# Edits to an antibody Fv directed at a DUF600 family protein

The target, a DUF600 family protein from unclassified Agarivorans: MDQNSVELLQKIFEIIDSDLSSKGFDYLRFEYSCLRWDGLGMKECSLTFHDDEGLHEDCSIEDHKIHFLFDDLHREMKDRGEDWKSCFIIFEQGKVKTRFGYEENPPPW

The starting Fv, numbered sequentially along each chain (H: heavy, L: light; target residues take no prefix): VH: EVKLLESGPGLVAPSESLSITCTISGFSLTRNAVSWIRQPPGKGLEWLGVITSGGGTYFNSLFKSRLSITRDNSKSQVFLEMDSLQTDDTAMYYCAKIRLLAGLEYWGQGTSVTVSS VL: EIVMTQSPKFMSTSIGDRVNITCKATQNVNGYVTWYQQKPGQSPQALIFLADFRETGVPARFTGSGSGTDFTLTINNVKSEDLADYFCLQSYGYQQTFGSGTKLEIK

All structures and binding outcomes described here are computational predictions, and none comes from an assay.

## Variant 1: H:R31S + H:L101G

H:R31S + H:L101G may render the binder far less potent than the starting design, which remains the current lead. In CDR-H1, H:R31 forms a salt bridge with D58. In CDR-H3, H:L101 lies against L35, S86, F88 and P107 and makes a backbone hydrogen bond with W109. The variant yields no reliable binding pose, and either truncation could be responsible.

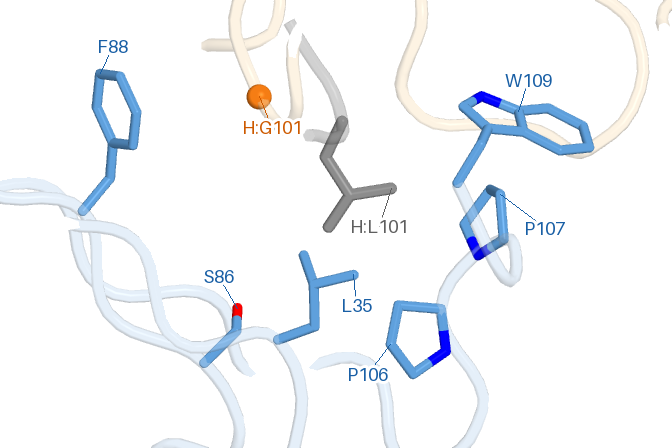
H:L101G near L35, F88 and W109, with the old side chain in gray, the new residue in orange and the target in blue. These views use one predicted model apiece and draw its polar contacts as dashes; the discussion ignores those that don't recur across predictions.

## Variant 2: H:I98V

Once H:I98V is made, the predicted interaction is strengthened, and the variant becomes the current lead. This CDR-H3 residue touches W109 before and after, but the framework residue H:W47 now does so too. The smaller valine may let the target's indole settle more fully between them.

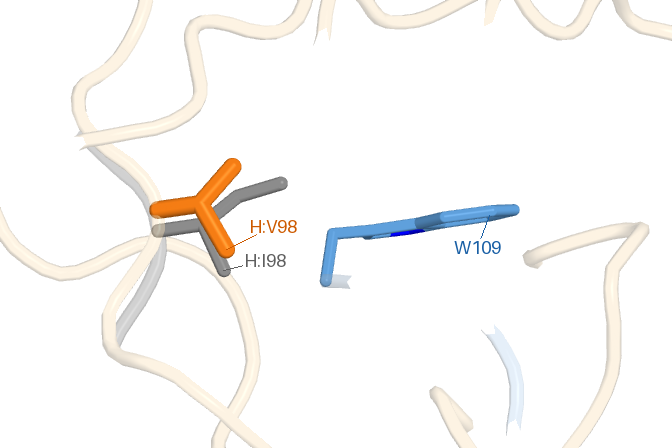
H:I98V beside W109.

## Variant 3: H:G26L + H:L100P

The notable feature of H:G26L + H:L100P is that it greatly weakens the modelled interaction, so it is dropped. CDR-H1 position 26 only grazes E57 with either residue. In CDR-H3, however, H:L100 rests on S33, L35, E44 and W109, whereas proline merely brushes L35, F88 and W109. This lost packing is the likelier cause, though both edits also constrain the backbone.

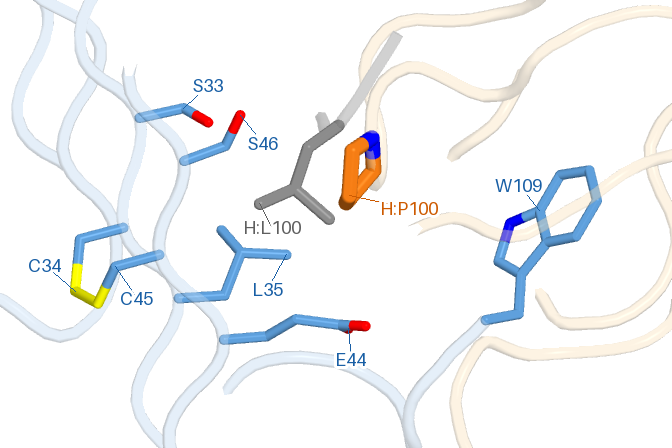
H:L100P with S33, L35, E44 and W109.

## Variant 4: H:L100R + L:T56S

H:L100R + L:T56S leaves the predicted hold on the target about as it was, and the current lead stands. Arginine keeps the packing on S33, L35 and E44 and adds a salt bridge to E44. That gain may be offset by the loss of its own and H:W47's contact with W109, and of H:Y106's with L55. CDR-L2 position 56 remains marginal.

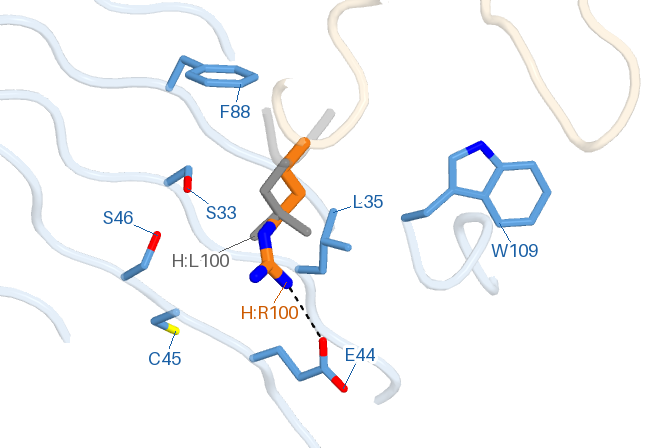
H:L100R with S33, L35 and E44.

## Variant 5: H:L100T

Relative to the current lead, H:L100T sharply weakens the computed association and is discarded. Threonine retains only L35 among leucine's partners, while the H:W47 contact with W109 and the hydrogen bond from H:S53 to E44 disappear. A short, β-branched side chain apparently cannot span this patch of strands.

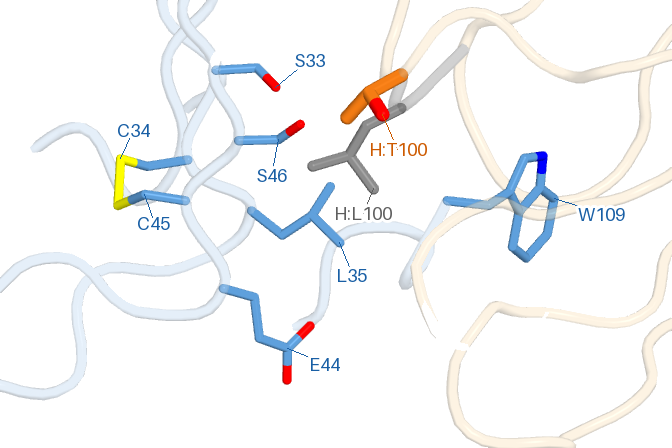
H:L100T with S33, L35, E44 and W109.

## Variant 6: H:L100Y + L:R54E

H:L100Y + L:R54E may make the binder less potent than the current lead, and is not kept. Tyrosine holds L35 and W109 but gives up S33 and E44. H:L101 shifts from L35 toward P106, and H:S53 loses its bond to E44. In CDR-L2, L:E54 preserves the backbone bond to R29 and gains a salt bridge with K97, which seems not to compensate for accommodating the rigid ring.

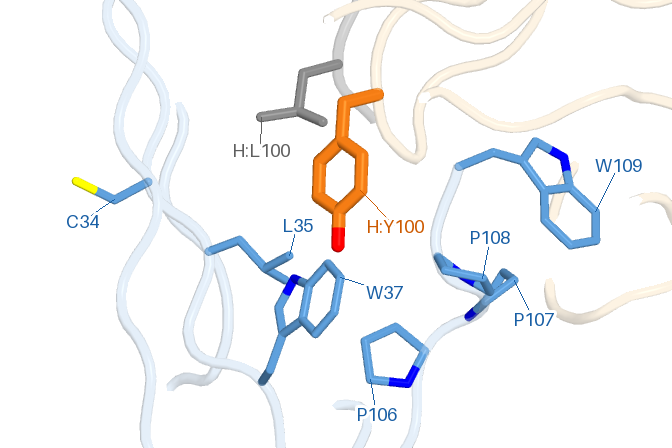
H:L100Y near L35 and W109.

## Variant 7: H:L101W + H:Y106R

With H:L101W + H:Y106R in place, the predicted interaction is severely undermined, and the pair is rejected. These CDR-H3 edits replace the leucine on L35, S86 and F88 and the tyrosine on L55, and no dependable pose results. Tryptophan may be too bulky, or arginine a poor partner for L55; the variant cannot separate the two.

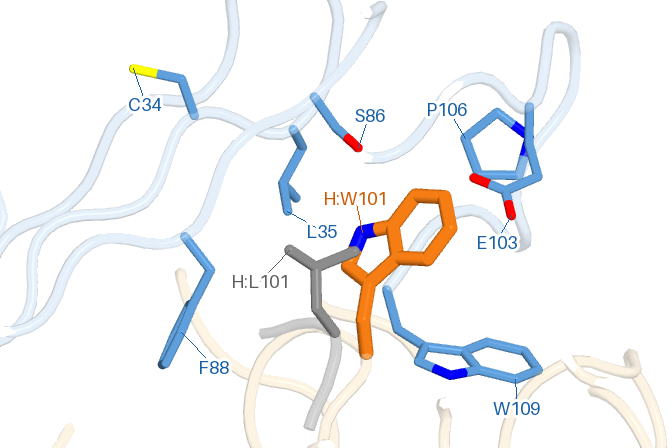
H:L101W near L35, S86 and F88.

## Variant 8: H:T52I + L:T56V

The effect of H:T52I + L:T56V is to strengthen the modelled interaction, making this the current lead. In CDR-H2, isoleucine extends threonine's contact with W109 to P108. L:V56 sits against R29 and H50, which threonine scarcely reaches. Both edits trade a hydroxyl for hydrocarbon, plausibly suiting these rings and the aliphatic stem of R29, although neither is tested alone.

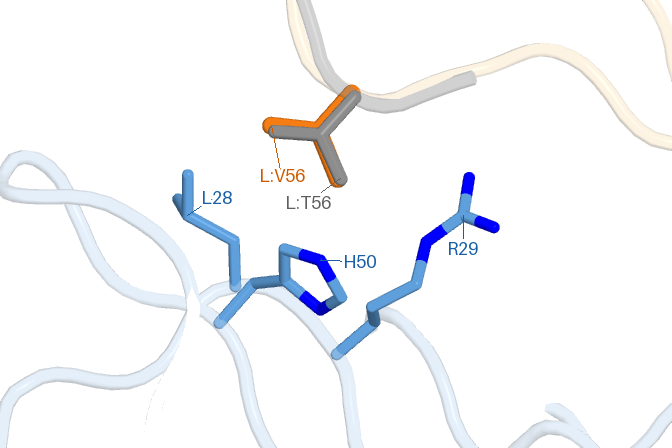
L:T56V with L28, R29 and H50.

## Variant 9: H:E105Q + L:G31S + L:Q96R

H:E105Q + L:G31S + L:Q96R leaves the predicted hold tighter, and all three edits enter the current lead. In CDR-L1, L:S31 hydrogen-bonds to R99, which glycine only skims. In CDR-L3, L:R96 turns a glancing contact with W109 into packing and a hydrogen bond to its backbone. H:Q105 removes a charge from CDR-H3 but stays peripheral to H50 and L55, while neighboring H:Y106 gains a bond to H50. The credit cannot be apportioned.

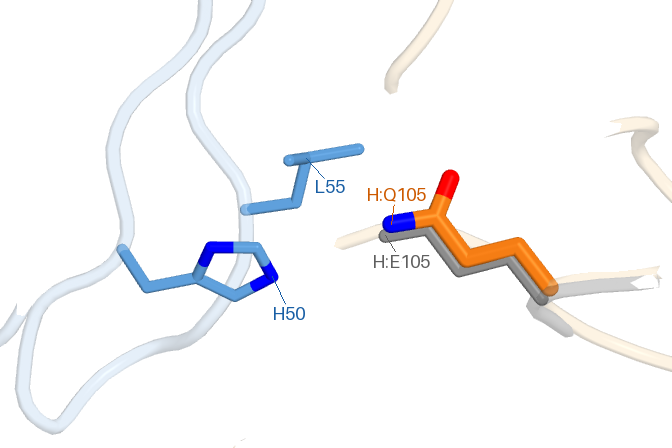
H:E105Q near H50 and L55.

## Variant 10: H:L100M + L:L50F

Compared with the current lead, H:L100M + L:L50F hardly alters the computed association and is not adopted. Methionine reproduces leucine's packing on S33, C34, L35 and E44, though not on W109. In CDR-L2, L:F50 keeps F88 and leans on R99, but positions L:50 and L:31 both lose their hydrogen bonds to R99. H:R99 also approaches the like-charged R29. The added packing may balance these costs.

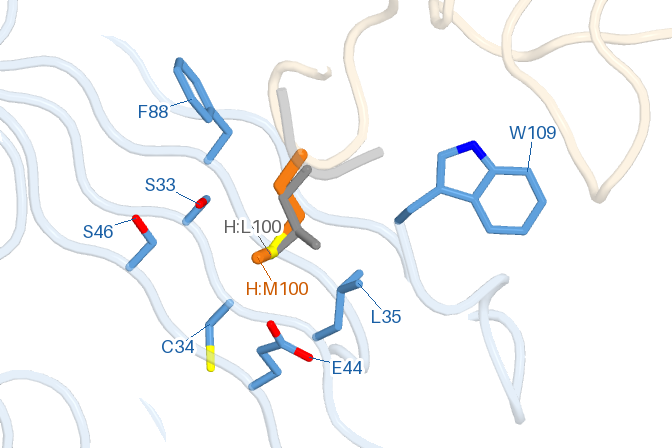
H:L100M with S33, C34, L35 and E44.

## Variant 11: H:L101E

H:L101E may render the binder much less potent, so the current lead is retained. Glutamate keeps L35 but loses F88 and the backbone bond with W109, probably because a carboxylate is costly to bury among nonpolar groups. Polar contacts around E57 and D58 rearrange, and H:S53 releases E44, suggesting a wider shift in the pose.

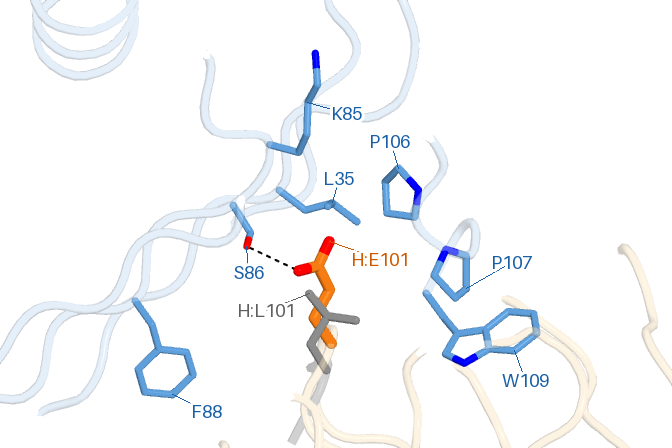
H:L101E near L35, F88 and W109.

## Variant 12: H:Y58D + L:L50V

Once H:Y58D + L:L50V is introduced, the predicted interaction is weakened, and the pair is set aside. H:Y58 of CDR-H2 covers P108 and W109, whereas aspartate makes no lasting contact. L:V50 keeps F88 and the backbone bond to R99 and adds packing on R99, so the missing aromatic ring is the more plausible cause.

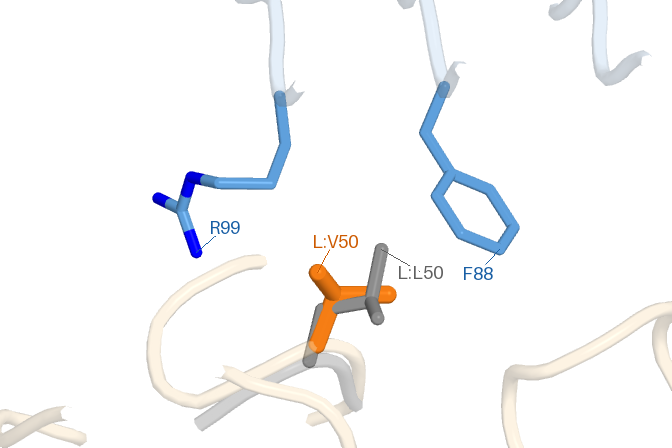
L:L50V with F88 and R99.

## Variant 13: H:R31Y + L:R96L

What matters about H:R31Y + L:R96L is that it weakens the modelled interaction, leaving the current lead unchanged. H:Y31 lies on D58, where arginine now lies on E57, and removes a positive charge near both acids. L:L96 cannot donate a side-chain hydrogen bond and hardly reaches W109, which also loses H:W47. Either change could contribute.

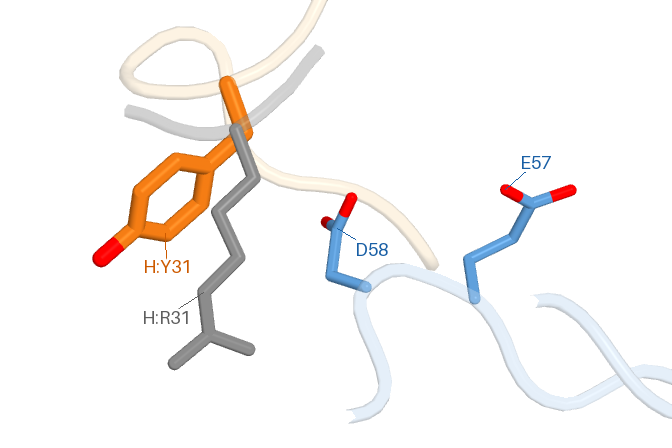
H:R31Y with E57 and D58.

## Variant 14: L:D52E + L:Y94M

L:D52E + L:Y94M leaves the predicted hold far looser and is not carried forward. In CDR-L2, L:D52 forms salt bridges with K97 and R99 and a backbone bond to K97; the longer glutamate keeps only the R99 bridge. In CDR-L3, L:Y94 spans P107, P108 and W109, but methionine reaches P108 alone. H:I52 also loses P108, and new contacts between L:Y32 and E103 apparently do not make up the deficit.

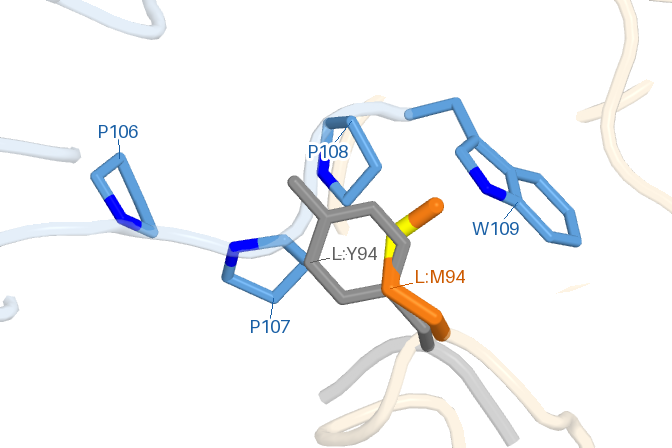
L:Y94M with P107, P108 and W109.

## Variant 15: L:F49P + L:L50M + L:Y92H

Against the current lead, L:F49P + L:L50M + L:Y92H greatly weakens the computed association and is discarded. L:M50 maintains its contacts with F88 and R99, and L:H92 in CDR-L3 adds a hydrogen bond to its packing on E103. Proline, however, abandons I90 and may distort the framework just before CDR-L2, making it the chief suspect. CDR-H1 bonds also move from E57 to D58, and H:Y106 loses its bond to H50.

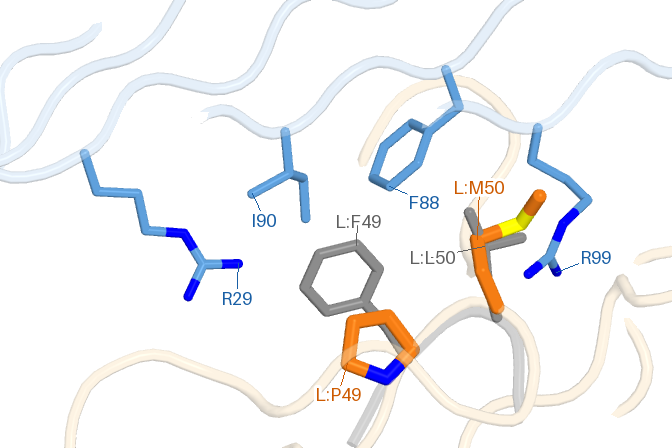
L:L50M + L:F49P with F88, I90 and R99.

## The resulting design

The best design is variant 9, which carries H:T52I + H:I98V + H:E105Q + L:G31S + L:T56V + L:Q96R. It is predicted to bind far better than the starting Fv, with a confidently modelled interface.

Its sequence: VH: EVKLLESGPGLVAPSESLSITCTISGFSLTRNAVSWIRQPPGKGLEWLGVIISGGGTYFNSLFKSRLSITRDNSKSQVFLEMDSLQTDDTAMYYCAKVRLLAGLQYWGQGTSVTVSS VL: EIVMTQSPKFMSTSIGDRVNITCKATQNVNSYVTWYQQKPGQSPQALIFLADFREVGVPARFTGSGSGTDFTLTINNVKSEDLADYFCLQSYGYQRTFGSGTKLEIK

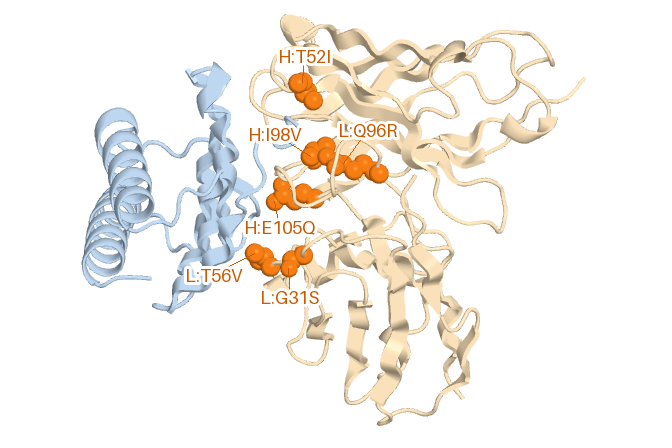
The final complex, with the target in pale blue, the binder in pale orange and side chains that differ from the start as orange spheres.

## What the target asks of a binder

The predictions favor close enclosure of P108 and W109. W109 is surrounded by aliphatic residues at H:50, H:52 and H:98, aromatic rings at H:47, H:58 and L:94, and L:R96, which also bonds to its backbone. Every improving variant adds contact here.

On the strands around L35 and F88, the models prefer leucine at H:101 and a side chain at H:100 that reaches S33 and E44. Leucine serves, while methionine and arginine appear tolerable in the pairs tested. Nearby, the favored arrangement has L:F49 on I90, L:V56 on R29 and H50, L:S31 bonded to R99, and the short acid L:D52 bridging K97 and R99.

The predictions argue most directly against threonine at H:100 and glutamate at H:101. Combined edits also caution against proline or tyrosine at H:100, glycine or tryptophan at H:101, proline at L:49, and removal of the tyrosines around W109. A new salt bridge does not appear to improve a design when established packing is lost with it.